The surface covered by the binder combined a run of exposed loop backbone with the largely hydrophobic face of a neighbouring helix. It belonged to the ascorbate-specific PTS system EIIA component from Enterobacterales, and the binder was a nanobody (VHH) of 112 residues.

Target sequence: MQVPEFIGYRFTHSNADWQQAIHKCSEPLLKTGLIASDYVDAIISETLENGPWYIISPGFALPHARPEQGVLTTRTSFSLLRLAHPVVFDNGDPASLIIILAAGSGQQHIKAITQLFTWLDDGRLENILHASNQAELDLLLVPE

Starting nanobody: EVQLVESGGGLVQAGGSLRLSCVASGISFSDHVLAWYRQPPGNERDWVATIFREMTFYADSVKGRFTVSRDNAKNTLYLQMNSLEPEDTATYYCWDITAYIWGQGTLVTVSS

A model of the two together, with the target as the first chain:
Amino acid sequence: MQVPEFIGYRFTHSNADWQQAIHKCSEPLLKTGLIASDYVDAIISETLENGPWYIISPGFALPHARPEQGVLTTRTSFSLLRLAHPVVFDNGDPASLIIILAAGSGQQHIKAITQLFTWLDDGRLENILHASNQAELDLLLVPE
Amino acid sequence: EVQLVESGGGLVQAGGSLRLSCVASGISFSDHVLAWYRQPPGNERDWVATIFREMTFYADSVKGRFTVSRDNAKNTLYLQMNSLEPEDTATYYCWDITAYIWGQGTLVTVSS
Repeated sequence: MQVPEFIGYRFTHSNADWQQAIHKCSEPLLKTGLIASDYVDAIISETLENGPWYIISPGFALPHARPEQGVLTTRTSFSLLRLAHPVVFDNGDPASLIIILAAGSGQQHIKAITQLFTWLDDGRLENILHASNQAELDLLLVPE
Repeated sequence: EVQLVESGGGLVQAGGSLRLSCVASGISFSDHVLAWYRQPPGNERDWVATIFREMTFYADSVKGRFTVSRDNAKNTLYLQMNSLEPEDTATYYCWDITAYIWGQGTLVTVSS
């Protein structure tokens, strides 16, 4: 099984609003130069205008925008934020798991989403949603 | 070109059923993450259901009443809606998360 490339993954007990949570989740991608701040701005702007179009399942959000809106890498990468205290979007949807995708092209975006969901299959998503600290999260994201 | 086309919407009485279809052309739905969203009049789009292979997820408001399914041979996503309530009135949108493509929507009106 191919493991998605997580540039960062983090469990936090910090309270945050949904914009702060997206920013926190984006930090590893920003710090390594894989996305520009425009990419984060695009995600937030689209969410404010149209709502959280990236809700996948209860508590799980997959914020992303188009590659030309600020992805700087030629390859696929992810960042993951697990929140002990769920954030709530303006429409009332909660999230306690945020995964941000950076993909350099439309084809890479397609491949990345399929890879991520194949990896989450067979109970892994539920285990990540029930992780209660960083150590448990580390065990779930390490390849077997 | 690549298109998602929803159909099956209409006027139905409370307690009734409808089956929505979303047919893709120009792409294959196989191994894609697909979702249904709905937009009630004057409101934002709300998540309804997601499907990837055998994994399905439902919003609490529709769980037990709606069933998402797919037929890869027909390149079609379905939403079976049973026990419809007036609160289910909305434009329903097909969303291919993997391809980042929306359909144009189909209107469902549930009368009391």

Residues were numbered sequentially along each chain, without an antibody numbering scheme. At the start, the binder's framework residues Y37, W47 and W102 lay along the target loop from W53 to P58, while all three CDRs reached the target's helical stretch from H109 to T118. Each mutant was made from the best design so far, the incumbent, and compared with it. All structures and effects on binding were computed, not measured, and may be mistaken.

## Mutant 1: V33M, I97L, T98W, A99Y

V33M in CDR1 was combined with I97L, T98W and A99Y in CDR3. V33 had rested against target I113 and F117, and I97 against target I56. T98 had contacted target H109, I110 and I113, while A99 only grazed target I110. The mutant was predicted to bind far worse and was dropped. It could not be placed reliably on the target; the added bulk may have crowded the helix, but no single edit could be blamed.

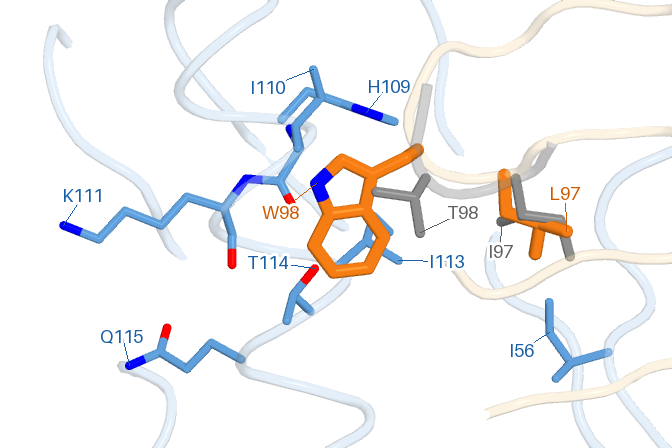
T98W and I97L laid onto the earlier pose near target I56 and helix residues including I110 and I113, with old side chains gray, new ones orange and target residues blue. Each close-up shows one of several predicted models, with close polar atoms joined by dashes; the discussion ignores those that don't recur across predictions.

## Mutant 2: T98N

T98N changed the CDR3 threonine that lay against target I110 and I113 and hydrogen-bonded through its backbone to target H109. This mutant was predicted to bind better and became the incumbent. Asparagine kept those contacts and added hydrogen bonds to target T114 and the backbone of target I110. Its amide probably reached partners that the shorter threonine could not. Binder F52 and I97 also gained contact with the helix, although binder W95 lost its hydrogen bond to the target loop.

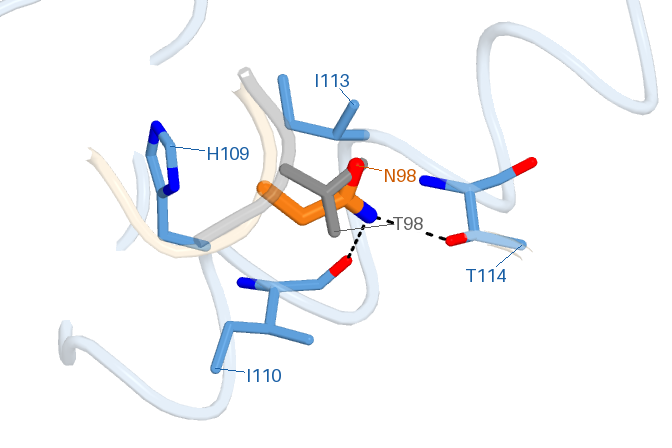
T98N with target H109, I110, I113 and T114.

## Mutant 3: V33W

In CDR1, V33W replaced the small side chain seated against target I113 and F117. Predicted binding was far worse, and valine stayed. No dependable model of the complex emerged. Although the patch was hydrophobic, it probably offered too little room for an indole ring.

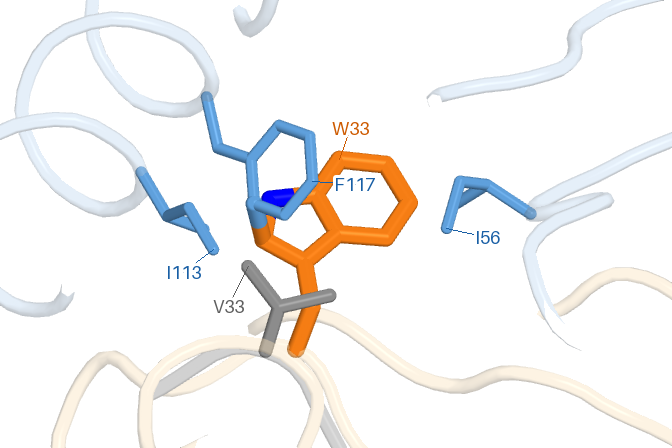
V33W beside target I56, I113 and F117.

## Mutant 4: V33P, F57L, W95F, I97L

V33P, F57L, W95F and I97L spanned all three CDRs. V33 had touched target I113 and F117; F57, target S57, P58 and L125; W95, target W53; and I97, target I56 and I113. The combination was predicted to bind far worse and was discarded. Its position on the target was uncertain, perhaps because so much of the hydrophobic contact surface was reshaped at once.

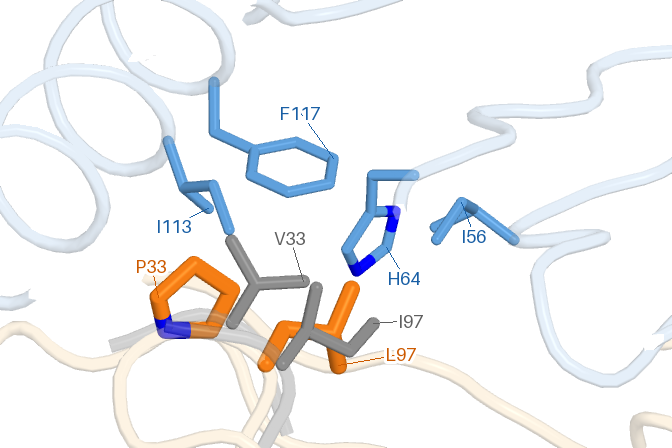
I97L and V33P with target I56, H64, I113 and F117.

## Mutant 5: D31N

D31N removed the charge from a CDR1 residue whose backbone hydrogen-bonded to target T114. Predicted binding was essentially unchanged, and the edit was not adopted. N31 made the same bond, as might be expected of a contact formed by the main chain.

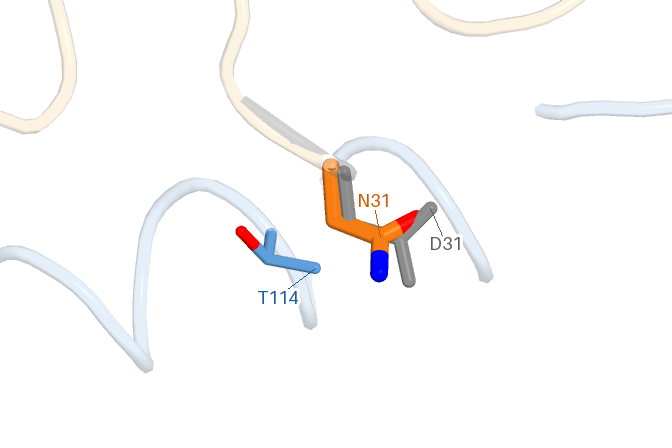
D31N next to target T114.

## Mutant 6: T50Y

T50Y enlarged a CDR2 residue that had hydrogen-bonded to the backbone of target I56. The mutant was predicted to bind far worse, so threonine was retained. Tyrosine bonded to the backbone of target W53 and I55 and lay against target I55 and I56. However, binder M55, F57 and I97 lost contact with target D121, P58 and I56, respectively, and binder D46 approached the like-charged target D93. The ring may have made its own contacts by displacing the surrounding interface.

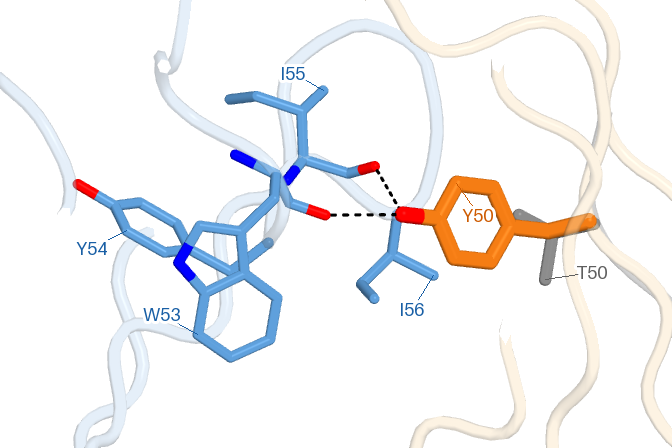
T50Y with target W53, Y54, I55 and I56.

## Mutant 7: V33P

V33P was next made alone, at the CDR1 contact with target I113 and F117. It was predicted to bind far worse than the incumbent and was set aside. Proline still touched both residues, and new contacts appeared with target H64, A65 and N91. Yet binder N98 lost its hydrogen bonds to target I110 and T114, and binder F52 left target T118. Together with V33W, this suggested that seating the binder on the helix depended on valine's shape as well as its hydrophobicity.

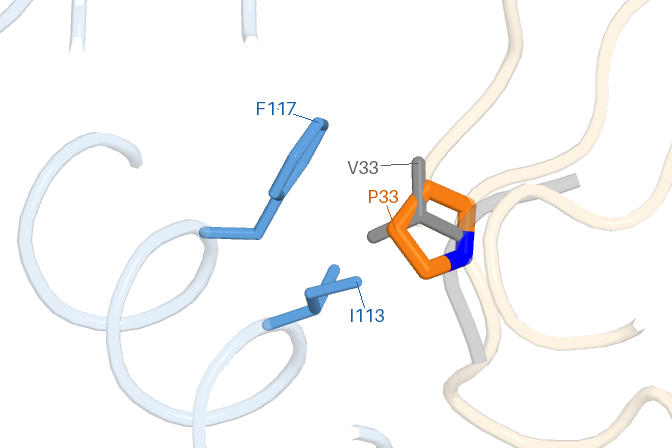
V33P beside target I113 and F117.

## Mutant 8: Y100R

Y100R put a positive charge in CDR3, where tyrosine had lain against target W53, H64 and R66. The mutant was predicted to bind better and replaced the incumbent. Arginine formed a salt bridge with target E46 and contacted target W53, H64 and H109. Binder W95 regained its hydrogen bond to the loop, while binder I97 lost touch with target I56. The salt bridge and the packing of the long side chain plausibly outweighed repulsion from nearby target R66.

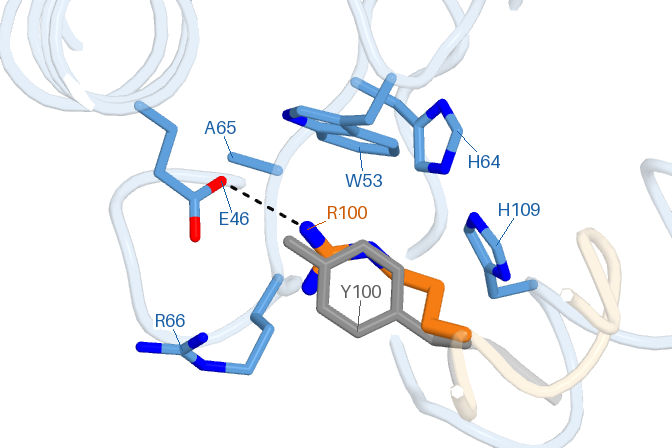
Y100R among target E46, W53, H64, A65, R66 and H109.

## Mutant 9: D31E, F52V, F57Y, W95F

D31E and W95F accompanied F52V and F57Y in CDR2. D31 had bonded to target T114 and W95 to target W53. F52 had covered target T114, F117 and T118, and F57 had met target S57 and L125. Binding was predicted to be far worse, and the set was rejected. The modelled complex was too uncertain to interpret. Loss of the ring at binder position 52 or of the indole at 95 may have contributed, but neither was tested alone.

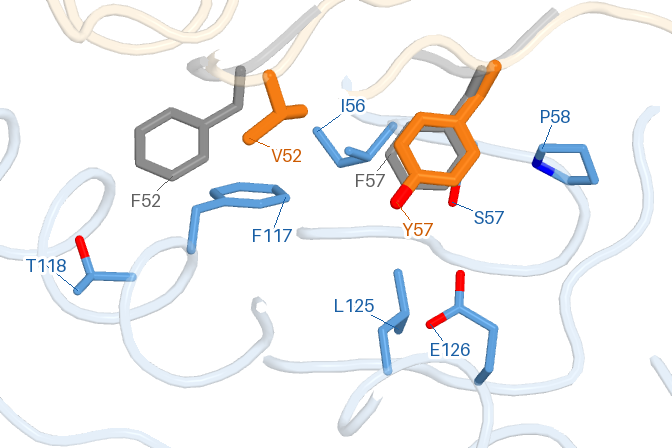
F57Y and F52V with target I56, S57, P58, F117, T118, L125 and E126.

## Mutant 10: I97H

I97H exchanged the CDR3 isoleucine touching target I113 for a polar ring. The mutant was predicted to bind far worse, leaving the incumbent in place. Histidine lay against target Y54 and I56 instead, and binder W95 lost its bond to the backbone of target W53. A branched aliphatic side chain probably suited the space between the target's isoleucines better.

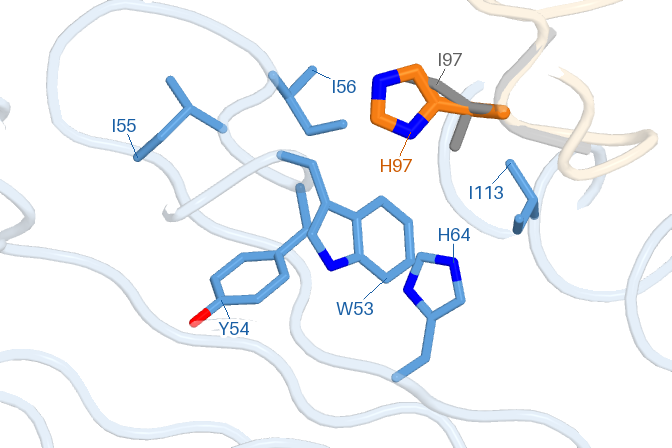
I97H with target W53, Y54, I55, I56, H64 and I113.

## Mutant 11: D31N, F52W, M55R, F57W

D31N, at the backbone contact with target T114, returned alongside F52W, M55R and F57W in CDR2. F52 had rested on target T114, F117 and T118, M55 on target D121, and F57 on target S57 and L125. This mutant was predicted to bind better, and all four edits were carried forward.

N31 kept its bond. W52 preserved the helix contacts and added hydrogen bonds to target D121 and the backbone of target F117, while W57 extended to target P58. R55 formed a salt bridge with target E126, and the unedited binder R53 formed one with target D121. Broader rings and added positive charge seemed to suit a hydrophobic patch with an acidic rim. D31N alone had been neutral, which pointed to the CDR2 edits, but their contributions could not be separated.

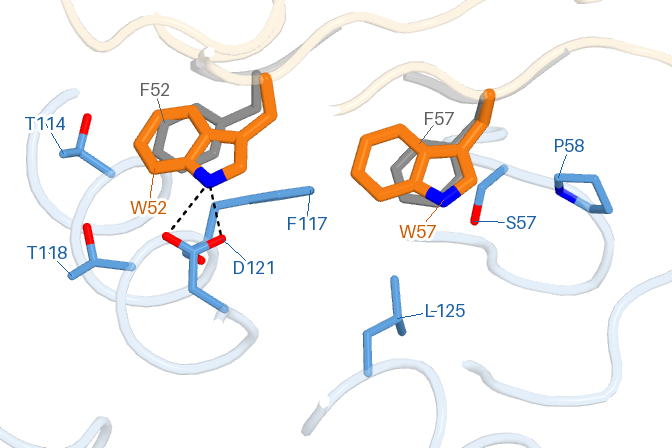
F52W and F57W with target S57, P58, T114, F117, T118, D121 and L125.

## Mutant 12: N98L

N98L placed a similarly sized hydrocarbon in CDR3, where asparagine had hydrogen-bonded to target H109, I110 and T114. Predicted binding became far worse, and asparagine was kept. Leucine lay against target I110 and I113 but made none of those bonds. Binder N31, V33 and W52 also lost helix contacts, suggesting that the amide had helped hold the neighbouring loops against the target.

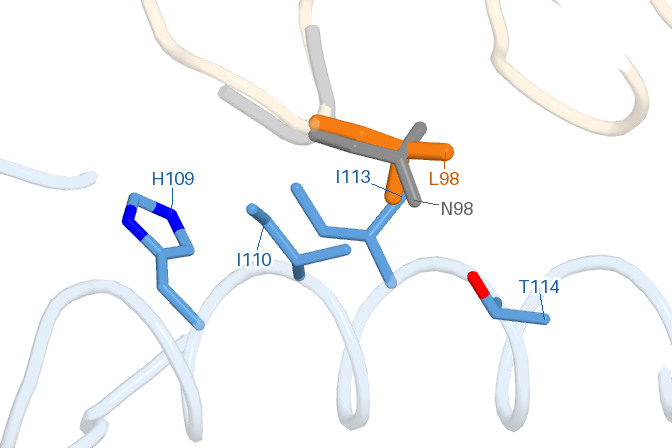
N98L with target H109, I110, I113 and T114.

## Mutant 13: W57L

W57L shrank the CDR2 side chain that spanned target S57, P58 and L125. The mutant was predicted to bind far worse and was not retained. Leucine only brushed target S57, and binder W47 lost contact with target I55. The patch apparently called for a broad ring, although this comparison did not show whether tryptophan surpassed the original phenylalanine.

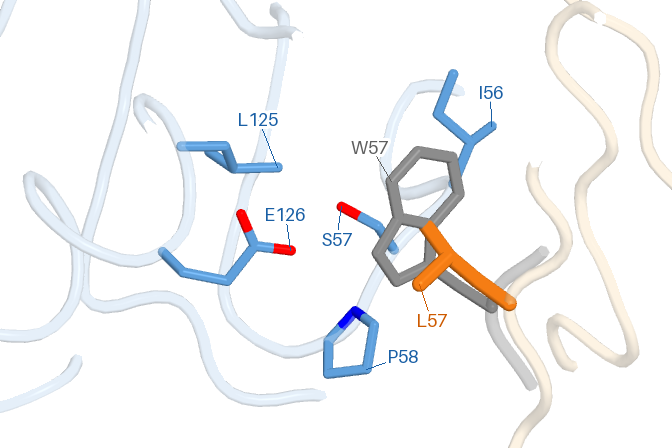
W57L near target I56, S57, P58, L125 and E126.

## Mutant 14: Y58G

Y58G removed a CDR2 side chain from a position in only marginal contact with target P58. The mutant was predicted to bind about as well as the incumbent, which stayed. Glycine was equally peripheral. Unlike its neighbour at binder position 57, this ring seemed to contribute little to the interface.

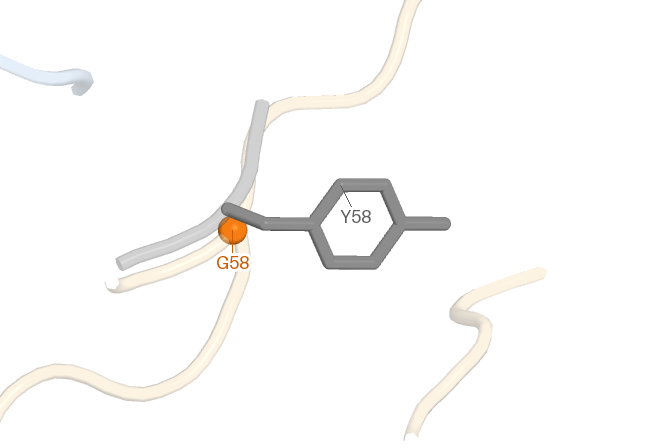
Y58G, with no target residue close enough to be drawn.

## Mutant 15: T50I, W57N, W95D, N98V

T50I and W57N in CDR2 were joined by W95D and N98V in CDR3. T50 had bonded to target I56, W57 had covered target S57, P58 and L125, W95 had touched target W53, and N98 had bonded to the helix. The mutant was predicted to bind far worse and was discarded. It sat differently on the target, with I50 on target A135, E136 and L139, N57 on target L139, V98 on target E126, and D95 near the like-charged target E136. Removing hydrogen-bonding groups and aromatic surface together probably left too little to hold the earlier arrangement.

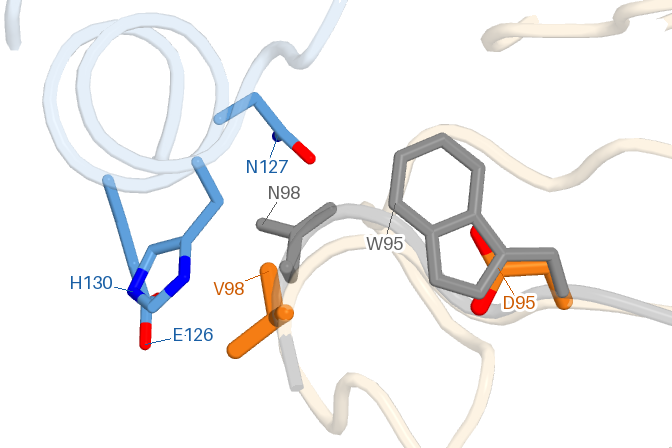
N98V and W95D near target E126, N127 and H130, with the old binder laid onto the new pose.

## Mutant 16: N98V

N98V alone replaced the CDR3 asparagine bonded to target H109, I110 and T114. Binding was predicted to be far worse, and the incumbent stood. Like leucine, valine touched target I110 and I113 without hydrogen bonding, and binder N31, V33 and W52 lost the same helix contacts. A new bond from binder Y37 to the backbone of target P52 did not compensate. The shared pattern implicated the missing amide more than side-chain size.

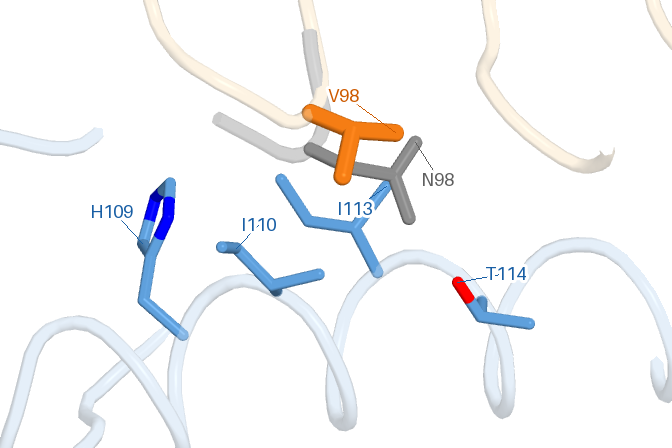
N98V with target H109, I110, I113 and T114.

## Mutant 17: N31D, W57L, N98S, R100Y

The reversions N31D and R100Y were combined with W57L and N98S. N31 and N98 had bonded to the helix, W57 had covered target S57, P58 and L125, and R100 by then contacted target H64, A65, R66 and H109. This mutant was predicted to bind far worse and was dropped. Y100 hydrogen-bonded to target E46 and lay against target W53, H64, A65 and R66. However, D31 scarcely reached target T114, L57 kept only target S57, S98 kept only target H109 and I113, and binder W52 lost its hydrogen bonds. W57L, unfavorable alone, probably explained part of the decline.

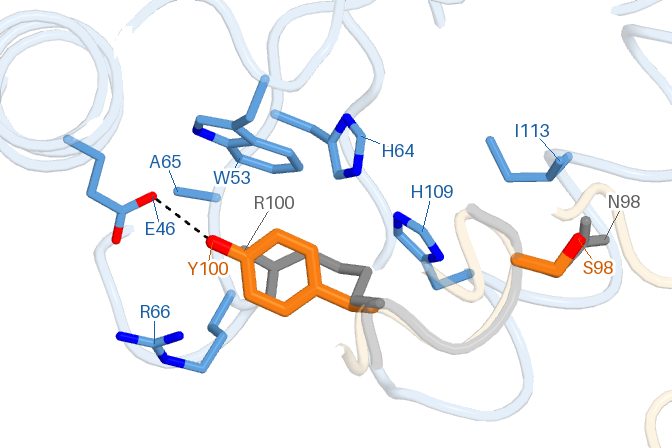
R100Y and N98S with target E46, W53, H64, A65, R66, H109 and I113.

## Mutant 18: F29L

F29L altered a CDR1 residue that made no consistent contact with the target. Predicted binding hardly changed, and phenylalanine was retained. Leucine likewise stayed out of the interface, which probably explained the tolerance.

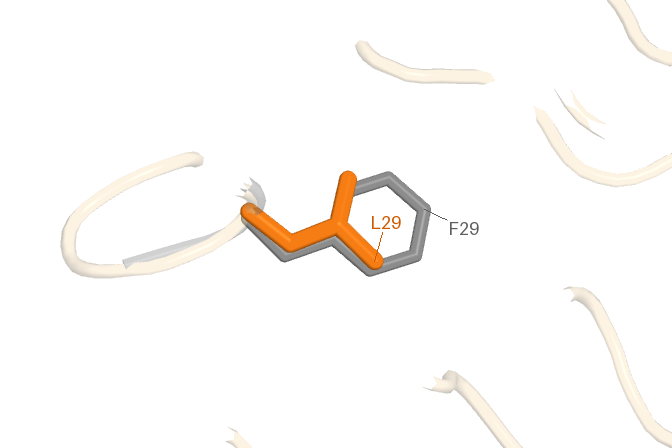
F29L, with no target residue near enough to be shown.

## The final design and the target's preferences

Mutant 11 was the best design overall and was predicted to bind far better than the starting nanobody, with a confidently modelled interface. It carried D31N, F52W, M55R, F57W, T98N and Y100R.

Final nanobody: EVQLVESGGGLVQAGGSLRLSCVASGISFSNHVLAWYRQPPGNERDWVATIWRERTWYADSVKGRFTVSRDNAKNTLYLQMNSLEPEDTATYYCWDINARIWGQGTLVTVSS

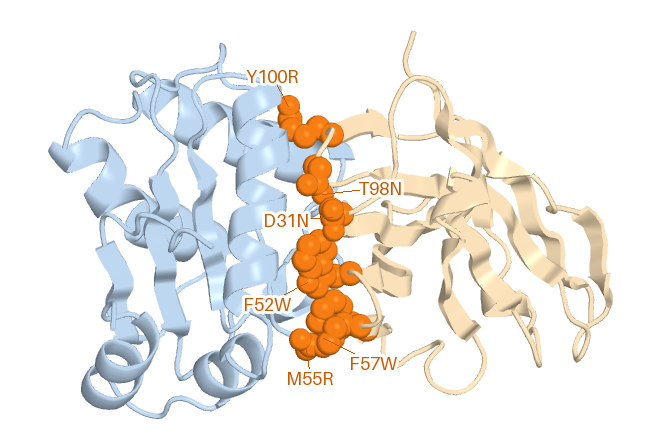
The whole final complex, with the target pale blue, the binder pale orange and the side chains that differ from the start as orange spheres.

Against the target helix, the predictions favored a close hydrophobic fit supported by hydrogen bonds: valine at binder position 33, isoleucine at 97 and the amide of asparagine at 98. Along the target loop, they favored small, polar threonine at binder position 50. Binder Y37, W47, W95 and W102 supplied aromatic contacts there, although none was edited alone.

In CDR2, the favored combination was tryptophan at 52 and 57, with arginines at 53 and 55 facing target D121 and E126. Arginine was also preferred to tyrosine at binder position 100, though its salt bridge with target E46 was absent from the final model and may not have been the reason. Binder positions 29, 31 and 58 tolerated the single edits tried.

The predictions argued against tryptophan or proline at binder position 33, tyrosine at 50, leucine at 57, histidine at 97 and aliphatic side chains at 98. Several of these made new contacts while established ones disappeared, so the favored designs were those that added interactions while keeping their hold on both the target's loop and its helix.